The target is the anti-sigma factor antagonist from Ichthyocystis: MGWTEGIEDGAYVVHLSDRLDGASASDFERVVTLVADGNHTKVILDMSDLMYISSAGLRVILLLGKKVRSMKGVLVLAALSNMVHEIFDVSGFLSLFPIANNLEEAKKICSDDGE

The starting binder is a nanobody, numbered sequentially along its chain: QVQLVESGGGLVQAGGSLRLSCAASGSIEGVLRPGWYRQAPGKQRELVAAIYIYGKPQYADSVKGRFTISRDNAKNTVYLQMNSLKPGDTAVYYCNLLFLTDDGIEQYWGQGTQVTVSS

Predicted structure:
Amino acid sequence: MGWTEGIEDGAYVVHLSDRLDGASASDFERVVTLVADGNHTKVILDMSDLMYISSAGLRVILLLGKKVRSMKGVLVLAALSNMVHEIFDVSGFLSLFPIANNLEEAKKICSDDGE
Amino acid sequence: QVQLVESGGGLVQAGGSLRLSCAASGSIEGVLRPGWYRQAPGKQRELVAAIYIYGKPQYADSVKGRFTISRDNAKNTVYLQMNSLKPGDTAVYYCNLLFLTDDGIEQYWGQGTQVTVSS
């Protein structure tokens, strides 16, 4: 499974890699628990190394977004590959969350949004 | 492979209504974007309406307020309710489904159903 997490400049950053598909999506659901238990209200998904996402992956990101919204936070998606961007576009996902071109832009969104 | 069968087209007077159906041979629960397109003679195929799995329905400006797209996952069917029809709505209407597989996005098209609106 290709994800790591940590605090970077006041935001909870999750770095995705490889594929977020049926096999890896259930493991990724643990991030929802980590966000809730840590009371993280500024969350960034860094997708710069994410090569593909399936329907199961989209559903888990939606679940995470709903959790963060319930905590009055913001979830920012950053650095989408062309393939992931196309999937988000045709699924309507682009309109659900702030999209940043890179991690640094995403961090600025989190800082400006909640300060 | 998914087969799509459109129905509900026909001849109708201006101001009338039609309901198009698109029945899929398999589950549409994971379909990213059910959509209806249309093509009039000599024109490019254009998007009429789409339901994004994670977004708001989208409509062409020319049909907003008159057409409604919906889906019934239990029946594996997508609908287009067309009210207040105008002669300019005359076209072949095509159902289009986008599926997300492990290898990419796959598109499926129906064969089309003719809608003719007389003045």

All structures and binding effects described here are computed predictions, and none has been measured.

What happens when the starting binder takes Y52→G and Y54→F in its CDR2 loop?

Predicted affinity falls sharply. Binder Y52 rests against target V90, S91 and G92, while binder Y54 meets a hydrophobic patch of target L58, L62, F93 and L96. The mutant cannot be placed reliably, and either the lost ring or the lost hydroxyl could be responsible. The starting design remains the parent, the best design so far, on which the next mutant is built.

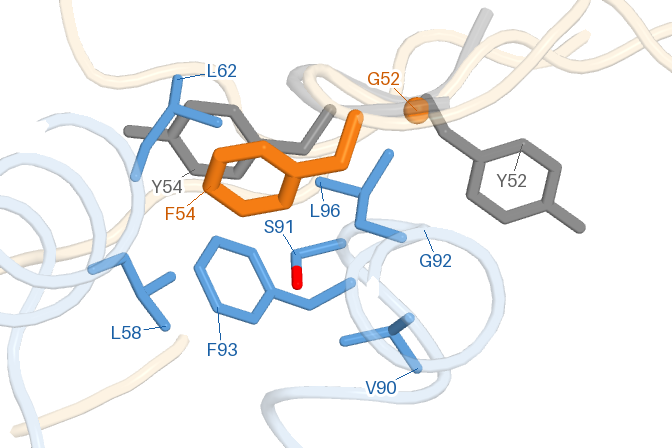
Y52→G and Y54→F overlaid on the parent's pose near target L58, V90, S91 and F93, with old side chains gray, new ones orange and target residues blue. Dashes in these pictures mark polar contacts in a single prediction; the discussion ignores those that don't recur across predictions.

What does L100→N do in the binder's CDR3?

Predicted affinity stays about the same. The leucine touches target S54 and I87, whereas the asparagine gives up I87 and hydrogen-bonds to target Y52 and the backbone of I53 and S55. The polar gains may simply offset the lost hydrophobic contact. The parent is unchanged.

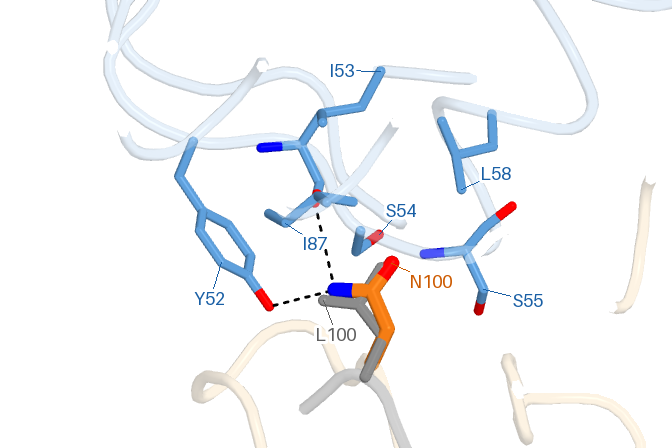
L100→N beside target Y52, I53, S54, S55 and I87.

How do D102→R and G104→S fare together in CDR3?

The mutant is expected to be a weaker binder and is set aside. Both positions keep their backbone hydrogen bonds, to target R19 and Y52 respectively, but the new arginine brings a positive charge close to R19. Repulsion is a plausible cause, though the serine may contribute, and binder Y54 also loses contact with target L96.

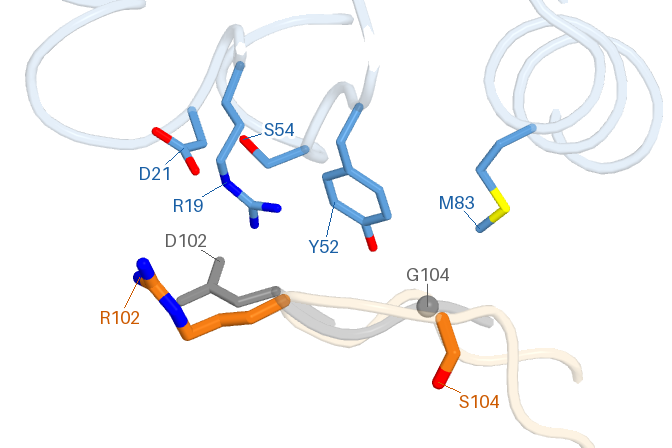
D102→R and G104→S near target R19, D21 and Y52.

What if CDR3 carries I105→V?

This replacement is predicted to weaken binding and is dropped. Binder I105 lies against target E86, I87 and V90. Valine is one carbon smaller and may cover that surface less well, but there is no dependable model of the complex to confirm it.

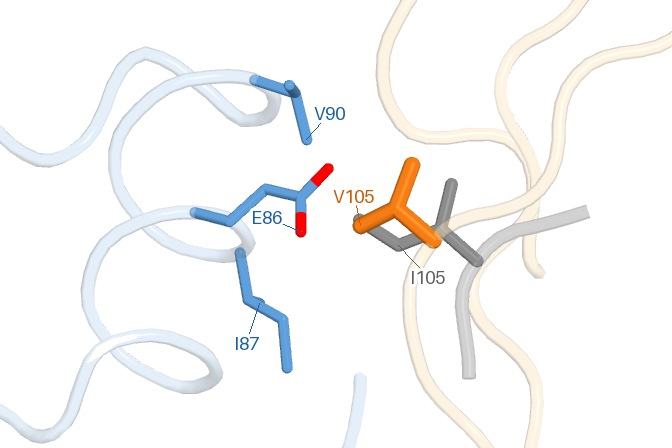
I105→V facing target E86, I87 and V90.

What comes of pairing L32→I in CDR1 with L100→N?

The modelled interaction gets stronger, and this mutant becomes the parent. Binder N100 again hydrogen-bonds to target Y52, I53 and S55, and binder D102 gains a bond to the backbone of target G22. Both also happen with L100→N alone, so L32→I appears to make the difference in this pairing. The contacts do not show why, since isoleucine touches target V90 and S91 just as leucine does.

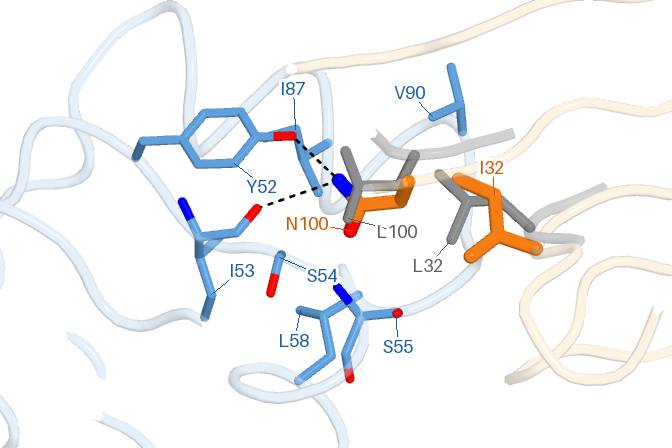
L32→I and L100→N with target Y52, I53, S55, I87 and V90.

How does the binder respond to G55→N in CDR2 together with D102→H?

Its predicted affinity falls steeply, and neither replacement is kept. In the parent, binder G55 only grazes target S91 and G92, while binder D102 hydrogen-bonds to target R19, G22 and S54. A bulky histidine may fit that loop region poorly, or position 55 may need glycine's flexibility. No reliable pose emerges to distinguish the two.

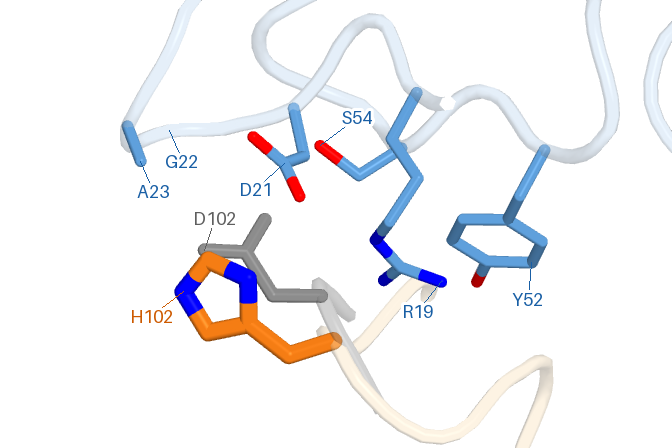
D102→H overlaid on the parent's pose near target R19, D21, G22 and S54.

What about Y54→F combined with D102→G?

The pair is predicted to diminish binding greatly, so the parent stays. Phenylalanine removes the hydroxyl from the ring at the target's hydrophobic patch, and glycine removes the carboxylate that bonds to target G22 and S54. The mutant's placement is uncertain, and either loss could matter.

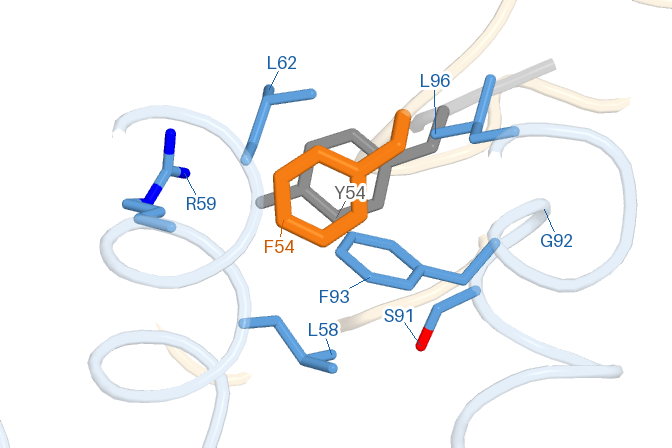
Y54→F among target L58, L62, S91, F93 and L96.

Where do Y52→L and D102→Q take the binder?

The modelled interaction gets much weaker, and the mutant is discarded. Leucine replaces the ring lying on target V90, S91 and G92, while glutamine puts a longer, neutral group where aspartate bonds to target G22 and S54. Disruption of those bonds is a reasonable guess, but no trustworthy pose is available and the effects cannot be separated.

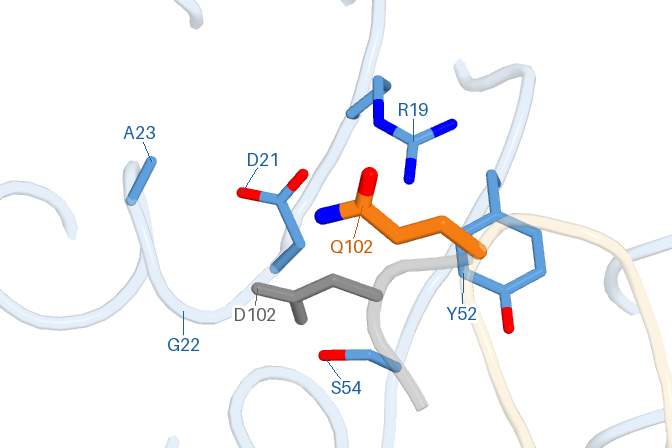
D102→Q overlaid on the parent's pose beside target R19, D21, G22 and S54.

What is the effect of N100→K and T101→N in CDR3?

This mutant is expected to be a far weaker binder and is not kept. In the parent, N100 bonds to target Y52, I53 and S55, and the backbone of T101 bonds to target Y52. A long, charged lysine probably cannot reproduce the bonding of a compact amide, although the second replacement may share the blame and the bound arrangement is unresolved.

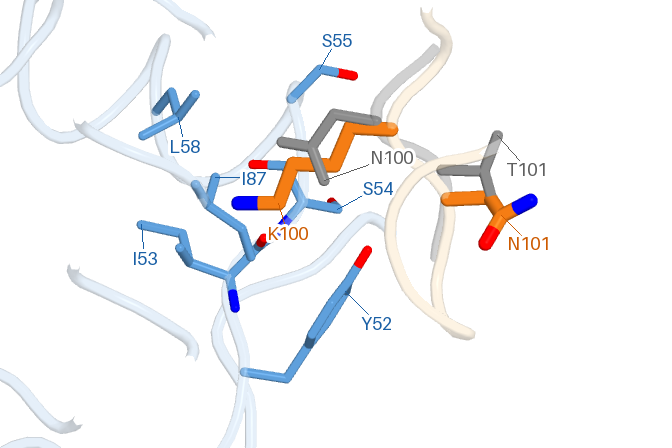
N100→K and T101→N overlaid on the parent's pose near target Y52, I53, S54 and S55.

How does CDR2 handle Y54→F alongside G55→L?

Predicted affinity falls, leaving the parent in place. Binder F54 still occupies the hydrophobic patch and adds contact with target R59, and binder L55 leans on target G92. However, the backbone hydrogen bond between binder position 54 and target S91 disappears, which may cost more than the added contacts return.

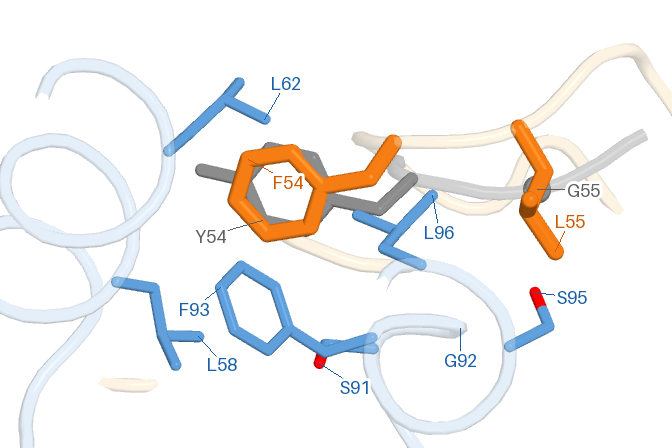
Y54→F and G55→L against target L58, L62, S91, G92 and F93.

What does I105→V do in the parent carrying I32 and N100?

The modelled interaction is essentially unchanged, and isoleucine is retained. Here either side chain touches only target I87. In the starting design I105 also reaches target E86 and V90, which may explain why trimming it is costly there and tolerated here.

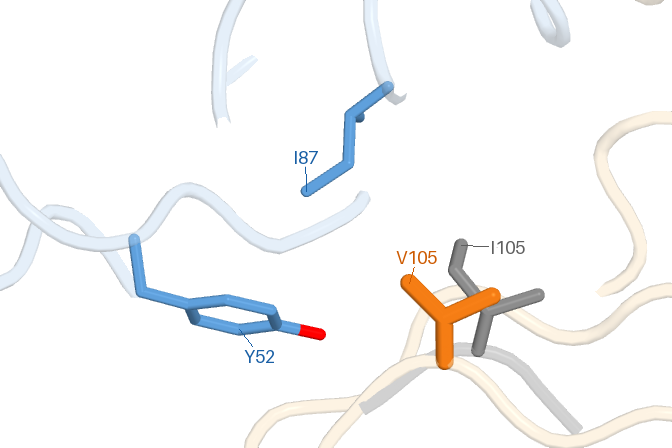
I105→V near target Y52 and I87.

What follows from G30→D in CDR1?

The replacement is predicted to strengthen binding and is carried forward. Glycine has no consistent contact with the target, whereas aspartate hydrogen-bonds to S55 in a target helix. This added polar anchor seems to outweigh two losses nearby: binder I32 leaves target V90, and binder Y52 leaves target G92.

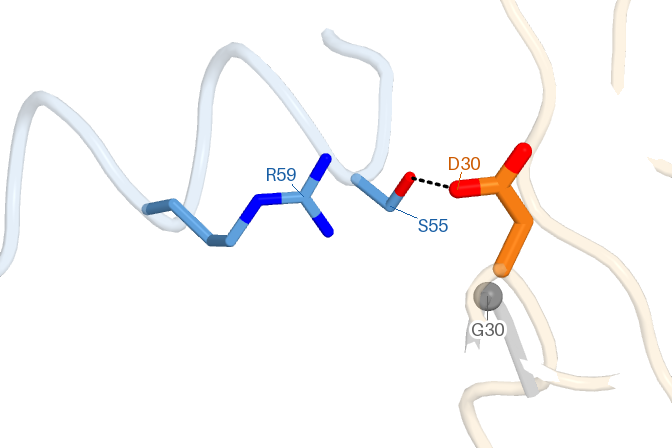
G30→D beside target S55 and R59.

How does D102→E fare by itself?

Predicted affinity falls a long way, so aspartate stays. Glutamate keeps the hydrogen bonds to target R19, G22 and S54 and likewise sits near the negative charge of target D21. The contacts therefore do not explain the result, though the extra methylene may be hard to accommodate without strain.

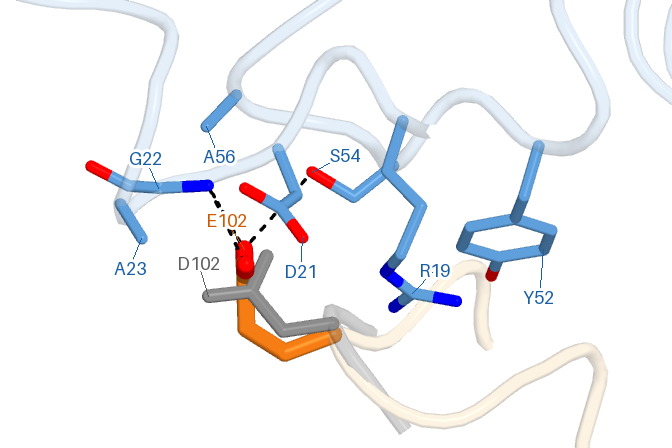
D102→E among target R19, D21, G22 and S54.

And if I53→L in CDR2 accompanies D102→E?

The combination is predicted to weaken binding severely and is dropped. Binder L53 keeps a backbone hydrogen bond with target S91 but loses isoleucine's packing there, while E102 retains aspartate's partners. Binder I32 and Y52 regain target V90 and G92, respectively. Glutamate alone is already very costly, so the leucine's share is unclear.

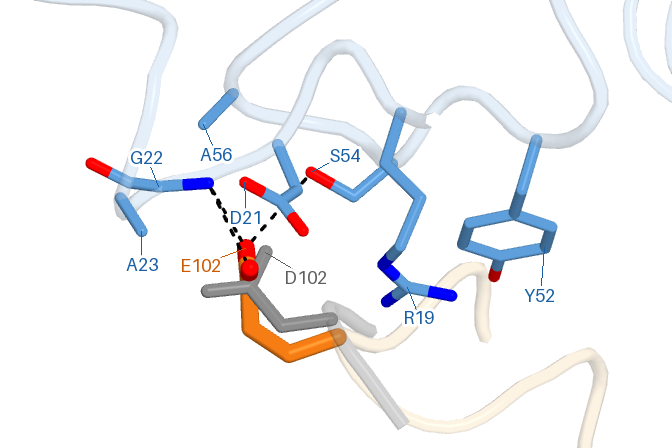
D102→E with target R19, D21, G22, A23 and S54.

What happens with D30→L and I32→L in CDR1?

The modelled interaction gets far weaker, and the parent stands. Leucine at binder position 30 cannot make aspartate's hydrogen bond to target S55, and I32→L reverses an earlier replacement next to target S91. Both could contribute, but the mutant has no convincing pose in which to check.

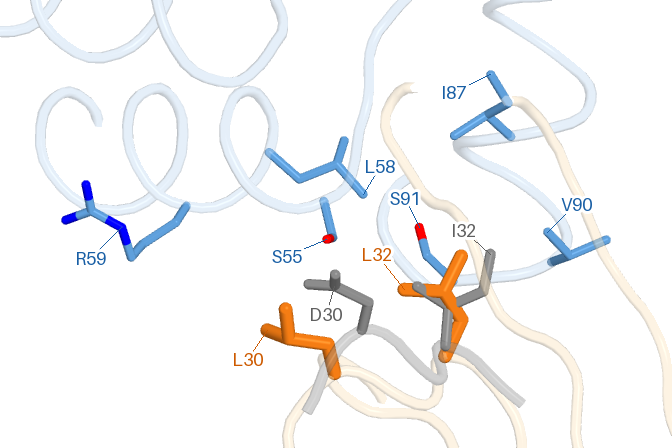
D30→L and I32→L near target S55, R59, V90 and S91.

How does the binder take N100→P?

It is expected to be a much weaker binder, so N100 is kept. The asparagine uses both side chain and backbone to bond with target Y52, I53 and S55. Proline has neither a polar side chain nor a backbone NH, and it restricts loop shape. It probably dismantles this network, although its placement is uncertain.

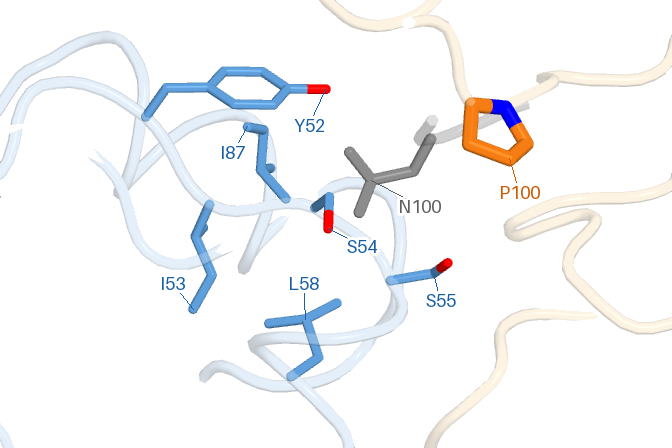
N100→P overlaid on the parent's pose beside target Y52, I53, S54 and S55.

What does Y54→F do on its own?

It is predicted to diminish binding sharply and is rejected. Binder Y54 contacts target L58, L62, S91, G92, F93 and L96, and without its hydroxyl the complex cannot be modelled with confidence. Every mutant containing F54 fares worse than its parent, suggesting that the hydroxyl matters. The contacts do not say why, since this residue's hydrogen bond to target S91 runs through the backbone.

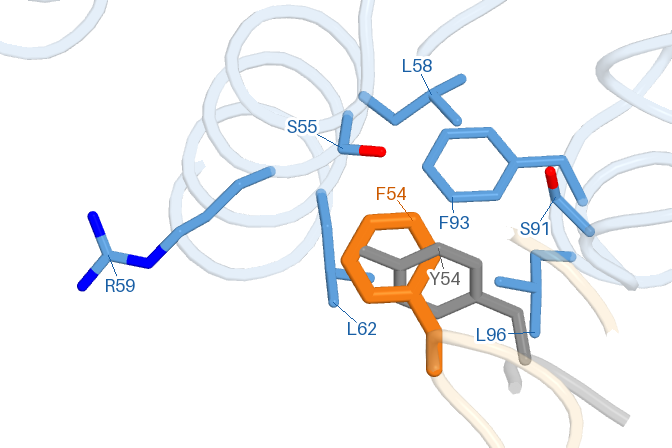
Y54→F facing target L58, R59, L62, F93 and L96.

What results from Y52→V in CDR2 with I105→M in CDR3?

Predicted affinity rises, and both replacements are kept. Binder V52 touches target S91 where the tyrosine touches V90, and binder M105 keeps the contact with target I87. A compact valine or a flexible methionine may fit this helical surface better, but neither is tested alone.

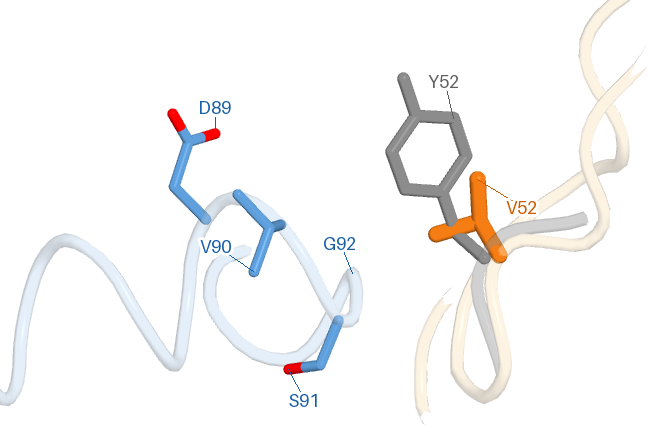
Binder Y52→V beside target D89, V90, S91 and G92.

Which design comes out best overall?

It carries G30→D, L32→I, Y52→V, L100→N and I105→M, and is expected to be a far stronger binder than the start. In its confidently modelled interface, binder D30 also forms a salt bridge with target R59.

Its sequence is: QVQLVESGGGLVQAGGSLRLSCAASGSIEDVIRPGWYRQAPGKQRELVAAIVIYGKPQYADSVKGRFTISRDNAKNTVYLQMNSLKPGDTAVYYCNLLFNTDDGMEQYWGQGTQVTVSS

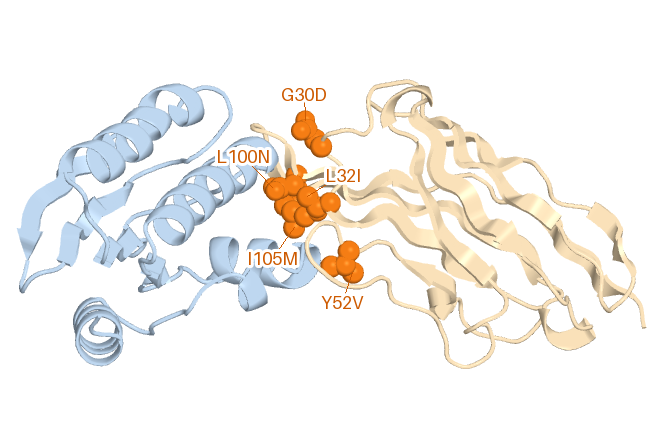
The whole final complex, with the target pale blue, the binder pale orange and side chains that differ from the start as orange spheres.

What does this target want from a binder?

The predictions favor tyrosine at binder position 54, with its ring against target L58, L62, F93 and L96 and its backbone bonded to S91. Nearby, they favor aliphatic side chains: binder I32, V52 and I53 on target S91, binder L98 on target V90, and binder M105 on target I87.

On the polar side, they favor short hydrogen-bonding side chains: binder D30 for target S55 and R59, binder N100 (in company with I32) for target Y52 through S55, and binder D102 for target G22 and S54.

They disfavor phenylalanine at 54, proline at 100 and glutamate at 102, each costly alone. Every other replacement of D102, as well as lysine at 100 and leucine at 30, also lowers predicted affinity, though these are tested only in pairs. At binder positions 54 and 102, even a conservative replacement is best avoided.